Student: The target is bacterial gluconokinase, with this sequence: MKMPNIVVMGVAGCGKSSLGEALSETLGATFIEGDAFHPAENIARMSAGIPLTDADRASWLGVLAARLASGRAGGERMVLACSALKRRYRDALREGDPGLLFVHLSGSRNLIAERMAARSAHFMPQSLIDSQFRDLEALQPDEQAIVCDIQQPLASLRDRVLEQLHSK

The starting minibinder has this sequence: SAMLRMFLLLRKLFRMPGPGAEMTASLERDEDGKFVFTMEVADPSVSNDPEFKRAKAELQRLLAKQKDAEAVRRMFEQAYLMLS

Here is the predicted structure of the unmutated complex.
Amino acid sequence: MKMPNIVVMGVAGCGKSSLGEALSETLGATFIEGDAFHPAENIARMSAGIPLTDADRASWLGVLAARLASGRAGGERMVLACSALKRRYRDALREGDPGLLFVHLSGSRNLIAERMAARSAHFMPQSLIDSQFRDLEALQPDEQAIVCDIQQPLASLRDRVLEQLHSK
Amino acid sequence: SAMLRMFLLLRKLFRMPGPGAEMTASLERDEDGKFVFTMEVADPSVSNDPEFKRAKAELQRLLAKQKDAEAVRRMFEQAYLMLS
């Protein structure tokens, strides 16, 4: 039985890379940091302080989808960290791997704000957090997904995902 | 450009501790209105790394020359959004 490749998703500050690394270590999978795959044009915009549009994200998501398709063709097990907040972003990733399992690291707006404030309060405005939650489109019933509560410790989150992967 | 260099330095600095590492970062203004960037990392193998120290020092050097506070703040916001 072939286990699905995984996308760890959620708003900024939810712990995507932490869980993604932990899962990839346990599964013997390649960990892919989605933010490392931005085209140079996107990097230039972000360095100028300009938020990316949906059109800007489309090129980035296409690169990630191609990376997933290439890894699938080579029999690679993969765990991708990517915010994937909107359904159409998740659909773009599925073009590279239709069997993706999305793991949503879910937390309340207040919890996310508290965690982000603890690490970098001085340059993370409330409006940026609000926009993240505004962009977040709930996983729909036709999507292969697990929703995790970020109040749980990292090891518990990892173990829950692993148990779901082995459960029928 | 200086903004691109600062962004890439921030991206490097935020990734050096690894995912889930204990760290804090702040960007504040001193009494003269100059930007001061601070970053504390619990892991001494990172905080003592010469590359970490050099990247922090270069970032601070570039920040001290910046006059457009909103552009700097927005660039930091974008760099922070890349932390997962």

Tutor: All structures and effects on binding here are computed estimates, and none has been checked by experiment.

Student: What happens when the binder's Glu22 is mutated to Asp?

Tutor: The mutation is predicted to be tolerated, with essentially no change. Neither side chain makes a lasting target contact from this loop, and Asp keeps the negative charge. The starting design remains the parent sequence.

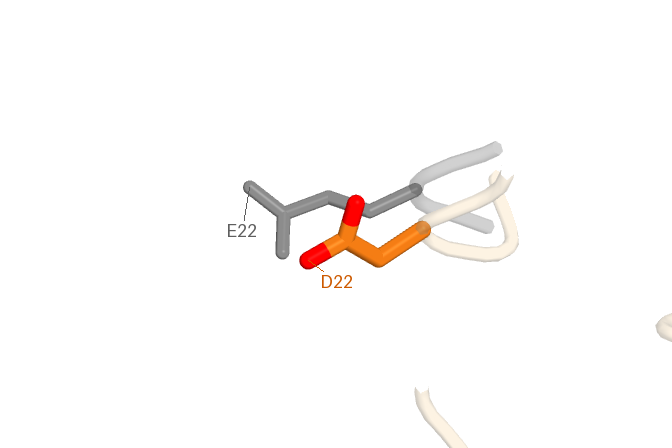
Glu22 to Asp, with the old side chain gray and the new one orange; target residues, blue in these close-ups, are too distant to appear here. The close-ups each come from a single predicted structure, whose polar contacts are dashed; the text follows the consensus of the predictions, so the two can differ.

Student: What about Glu28 to Leu together with Arg74 to Gln?

Tutor: That design is a far poorer predicted binder. In the first strand, Glu28 hydrogen-bonds to the target's His122, which Leu's side chain cannot do, and the contact disappears. Gln74, in the fourth helix, still meets the target's Gly49 but lacks Arg's charge. Either mutation could be responsible, and neither is kept.

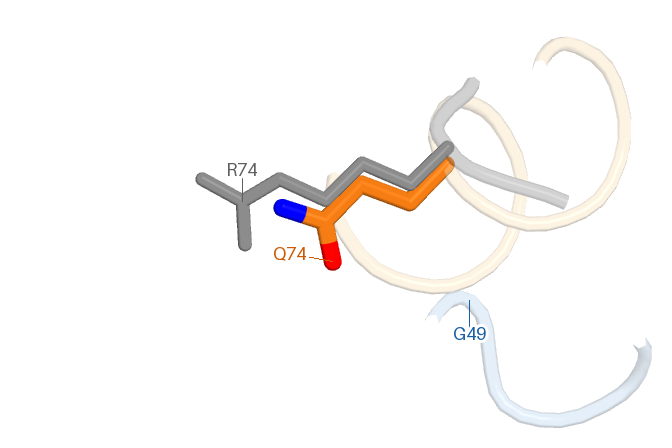
Arg74 to Gln, beside the target's Gly49.

Student: And Phe14 to Tyr?

Tutor: This is predicted to be advantageous and gives a new parent sequence. Phe14, in the first helix, rests against the target's Phe123, whereas Tyr hydrogen-bonds to the target's Ser120. The binder's Ala21 and Ala25 also gain backbone hydrogen bonds to the target's Arg119 and Ala121, respectively. The added hydroxyl probably suits this partly polar patch.

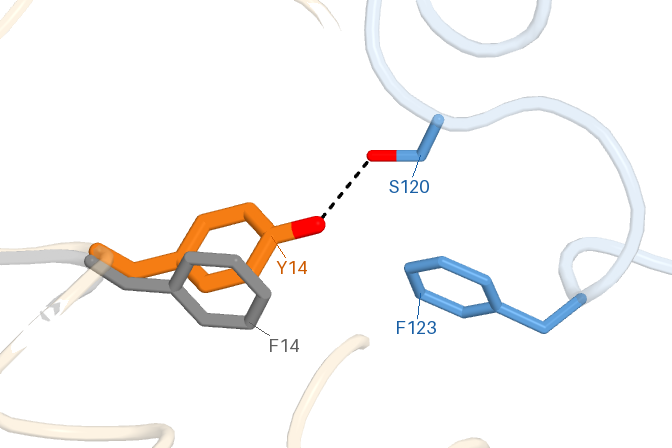
Phe14 to Tyr, with the target's Ser120 and Phe123.

Student: How does Gln78 to Ala fare?

Tutor: It scores far below the parent sequence. From the fourth helix, Gln78 reaches the target's Met46, Gly49, Ile50 and Pro51, while Ala reaches only Met46. The binder's Ala21 also loses its hydrogen bond. A methyl group seems too short to cover this stretch, so Gln stays.

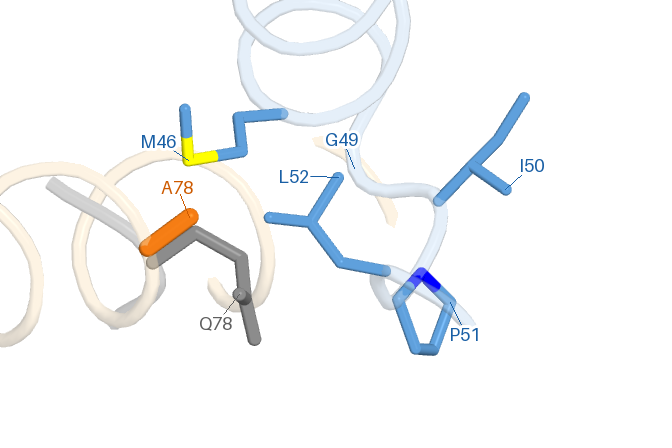
Gln78 to Ala, with the target's Met46, Gly49, Ile50, Pro51 and Leu52.

Student: What does Leu4 to Gln do?

Tutor: It is predicted to be harmful, and Leu is retained. Both residues lie against the target's Ser47 from the first helix, and the binder even gains contacts elsewhere, so the contacts don't explain the loss. A polar amide may fit this spot less well than a hydrophobic side chain.

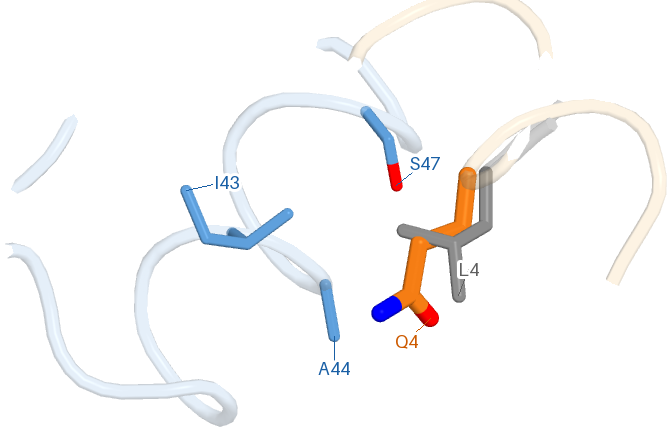
Leu4 to Gln, near the target's Ile43, Ala44 and Ser47.

Student: Suppose Tyr14 goes to Arg and Leu81 to Arg.

Tutor: The pair is predicted to be very damaging and is dropped. In the parent sequence, Tyr14 bonds to the target's Ser120, and Leu81, in the fourth helix, nestles against the target's Leu128 and Gln132. The mutant has no reliable modeled placement, so its contacts are unknown. Burying a charge beside that target leucine could be costly, but the two mutations cannot be judged separately.

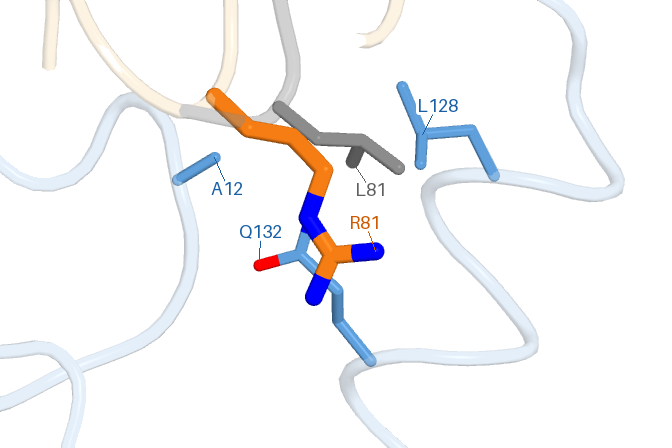
Leu81 to Arg, with the target's Ala12, Leu128 and Gln132.

Student: What about Leu4 to Ala?

Tutor: This design is a poorer predicted binder, so Leu stays. Ala only grazes the target's Ser47, and the binder's Ala21 loses its hydrogen bond, though other contacts form. Taken with the Gln result, this suggests that position 4 needs both bulk and hydrophobic character.

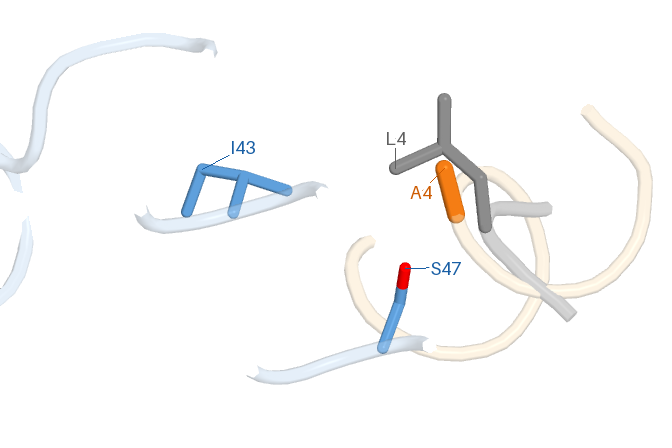
Leu4 to Ala, near the target's Ile43 and Ser47.

Student: And Gln78 to Ala combined with Tyr80 to Phe?

Tutor: Together they score far below the parent sequence and are discarded. Ala78 again reaches only the target's Met46. In the same helix, Tyr80 touches the target's Met116, Ser120, Phe123 and Met124, while Phe keeps just Ser120 and Met124. Backbone hydrogen bonds to the target's Arg119 also vanish. Since Ala78 alone carries a large predicted penalty, the cost of removing the hydroxyl is unclear.

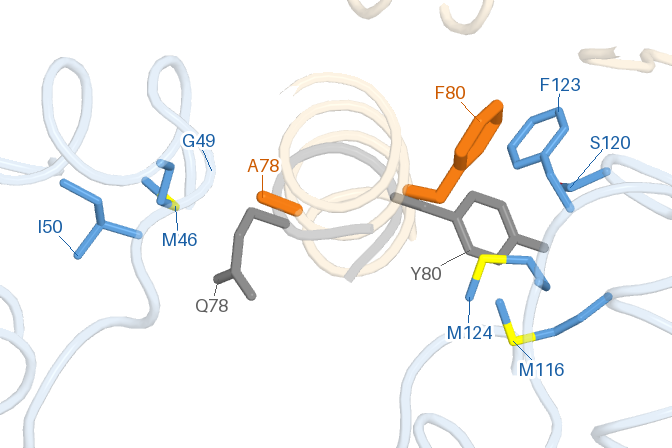
Tyr80 to Phe and Gln78 to Ala, with target residues including Met46, Ile50, Met116, Ser120, Phe123 and Met124.

Student: How does Met75 to Leu turn out?

Tutor: It is predicted to be strongly harmful, so Met is kept. Both side chains meet the target's Ser47 from the fourth helix, although the binder's Ala21 loses its hydrogen bond. That does little to explain so large a drop. Perhaps flexible, unbranched Met settles into a space that branched Leu fits awkwardly.

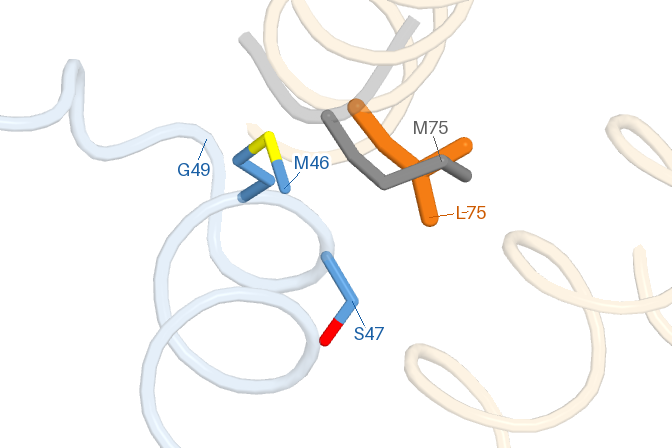
Met75 to Leu, beside the target's Met46, Ser47 and Gly49.

Student: What happens with Ser45 to Ala and Leu83 to Ile?

Tutor: The design is a better predicted binder and becomes the parent sequence. Position 45, in the second helix, has no stable target contact either way, and position 83, in the fourth, only brushes the target's Asp35. Elsewhere, the binder's Tyr14 now bonds to the backbone of the target's Arg119, and its Tyr80 leans on that residue, while its Ala25 loses a bond there. The benefit may be indirect, since Ala favors helices, but neither mutation can be credited alone.

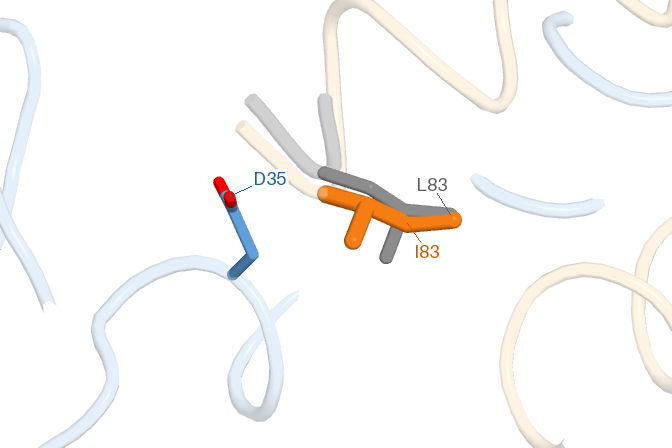
Leu83 to Ile, near the target's Asp35.

Student: What about Ser26 to Tyr with Phe76 to Leu?

Tutor: That combination is predicted to be highly damaging and is not adopted. In the first strand, Tyr26 presses against the target's His122, which Ser only skims. In the fourth helix, Leu76 keeps Phe's contact with the target's Phe123. However, the binder's Tyr14 and Ala21 lose their bonds to the target's Arg119, and its Glu28 loses the one to the target's His122, though other bonds form. Crowding along the strand or the loss of an aromatic partner could be responsible.

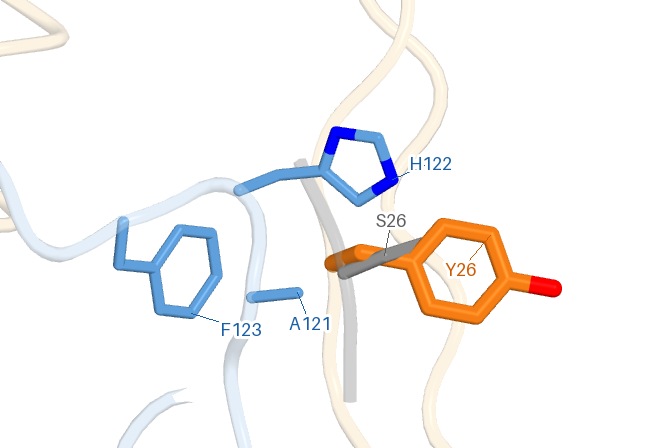
Ser26 to Tyr, with the target's Ala121, His122 and Phe123.

Student: And Pro17 to Ala?

Tutor: It scores below the parent sequence, so Pro remains. Neither residue holds a target contact, yet the binder's Tyr14, Ala21 and Tyr80 lose interactions with the target's Arg119, while its Ala25 gains one. Proline's ring restricts the backbone and may hold this loop in a useful shape.

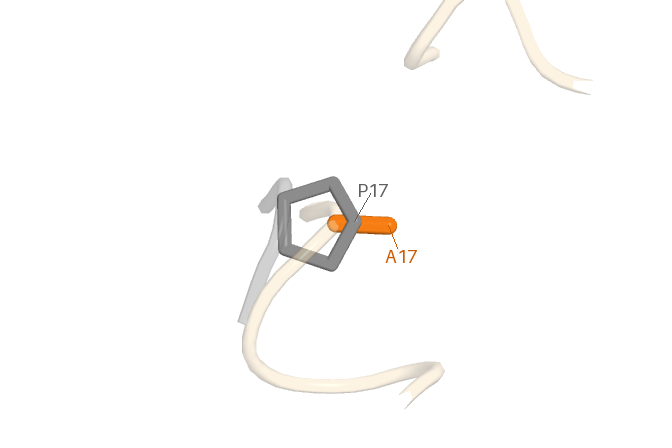
Pro17 to Ala, with no target residue close enough to show.

Student: What does Lys53 to Gln do?

Tutor: This one is predicted to be harmless, with no real gain, and the parent sequence is unchanged. Neither side chain engages the target from the third helix, which probably explains why the charge matters little.

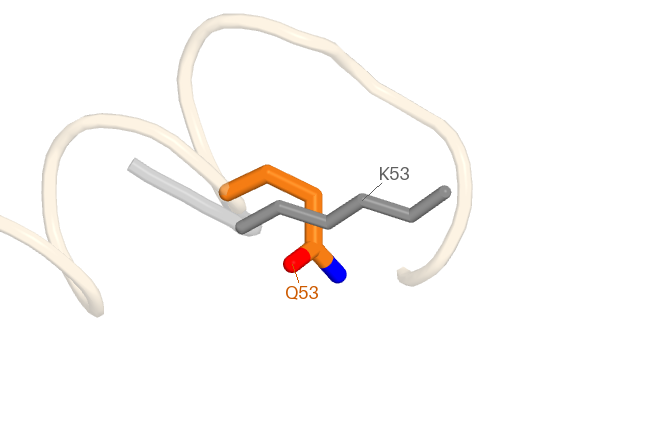
Lys53 to Gln, with no target residue near enough to draw.

Student: How about Arg11 to Met plus Arg29 to Gln?

Tutor: The result is a poorer predicted binder, and both are left out. Arg11, in the first helix, lightly touches the target's Ile43, and Met loses that contact. Position 29, in the first strand, has no lasting contact either way. The binder's Tyr14, Ala21 and Tyr80 also lose interactions with the target's Arg119. Two positive charges go at once, so this design cannot show which matters.

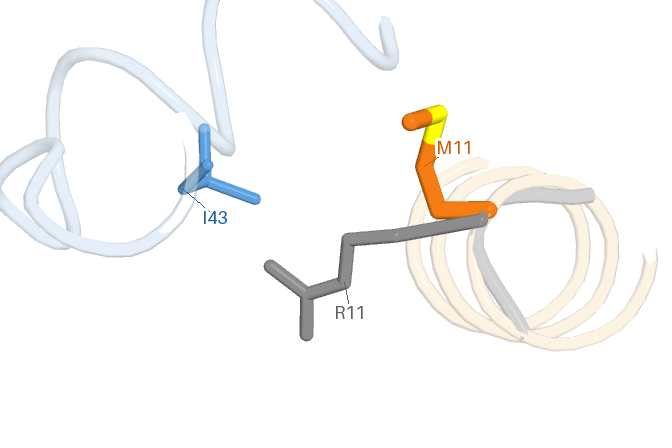
Arg11 to Met, near the target's Ile43.

Student: And Arg11 to Met by itself?

Tutor: It is predicted to be damaging too, so it could account for the pair's result, and Arg stays. The faint contact with the target's Ile43 again goes, as do the bonds from the binder's Tyr14 and Ala21 to the target's Arg119. Arg's charge may help near the target's acidic Asp35, but that is conjecture.

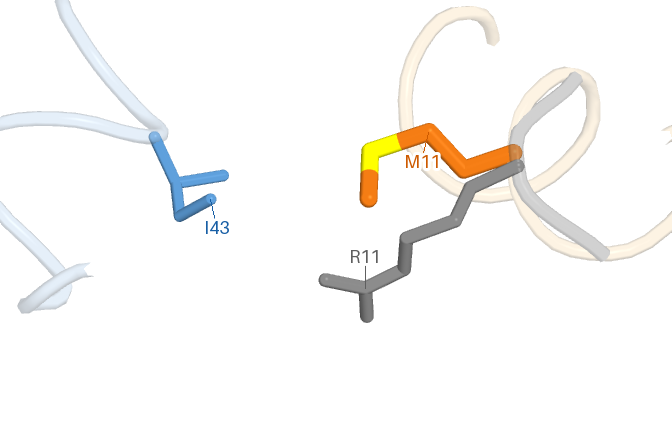
Arg11 to Met as a single mutation, with the target's Ile43.

Student: What comes of Ala21 to Gly and Ala25 to Glu?

Tutor: They score far below the parent sequence and are not carried forward. The loop residue Ala21 and the strand residue Ala25 make backbone hydrogen bonds to the target's Arg119 and Ala121, respectively. Both bonds go, and Glu25 lies against the target's Ser120 instead. Gly may loosen the loop, or Glu may be too large for such close backbone pairing.

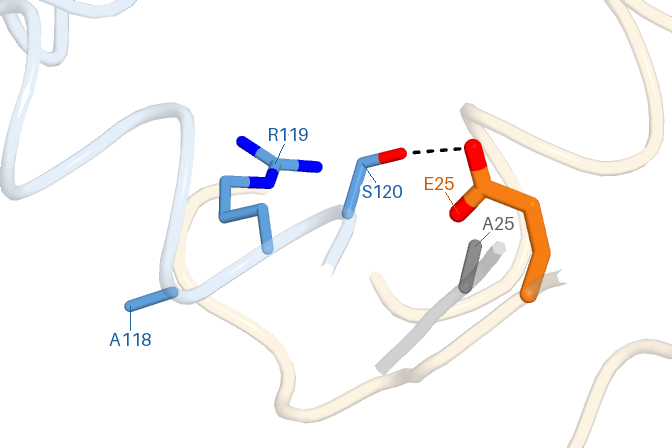
Ala25 to Glu, with the target's Ala118, Arg119 and Ser120.

Student: What about Ala79 to Leu?

Tutor: It is predicted to be helpful and is kept. Neither residue makes a lasting target contact from the fourth helix, and the binder's Leu27 and Glu28 actually lose theirs with the target's Phe123 and His122. The contacts don't explain the gain, though Leu might fill out the binder's own core.

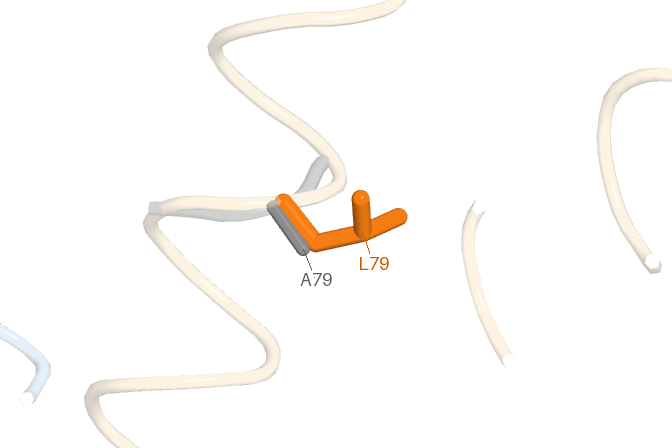
Ala79 to Leu, with no target residue close enough to appear.

Student: Which design is best overall?

Tutor: The one carrying Phe14 to Tyr, Ser45 to Ala, Ala79 to Leu and Leu83 to Ile. It is a far better predicted binder than the start, and its interface is modeled with confidence.

Its sequence is: SAMLRMFLLLRKLYRMPGPGAEMTASLERDEDGKFVFTMEVADPAVSNDPEFKRAKAELQRLLAKQKDAEAVRRMFEQLYLMIS

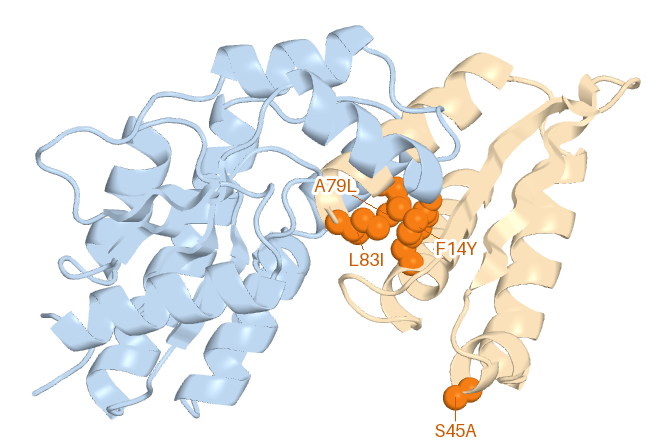
The final complex, with the target pale blue, the binder pale orange and the mutated side chains as orange spheres.

Student: So what does this target want from a binder?

Tutor: Against the target's Met46 to Pro51 stretch, the predictions favor a bulky hydrophobic Leu4, a flexible Met75 and a Gln78 long enough to span the surface. Near the target's Arg119 and Ser120, they favor Tyr14, an aromatic residue that can hydrogen-bond. They also favor keeping Pro17 and Arg11, despite little direct contact.

Beside the target's Ala118 to Ala121, the binder's small Ala21 and Ala25 supply backbone hydrogen bonds. Its Phe76, Tyr80 and Leu81 cover the target's hydrophobic Phe123, Met124 and Leu128. These look worth preserving, although the evidence comes from paired mutations.

The predictions argue against shortening positions 4 or 78, putting Gln at 4 or Leu at 75, and placing Arg at both 14 and 81. Positions 22 and 53 accept mild polar swaps, and hydrophobic changes with little or no target contact, such as Leu79, can still improve predicted binding.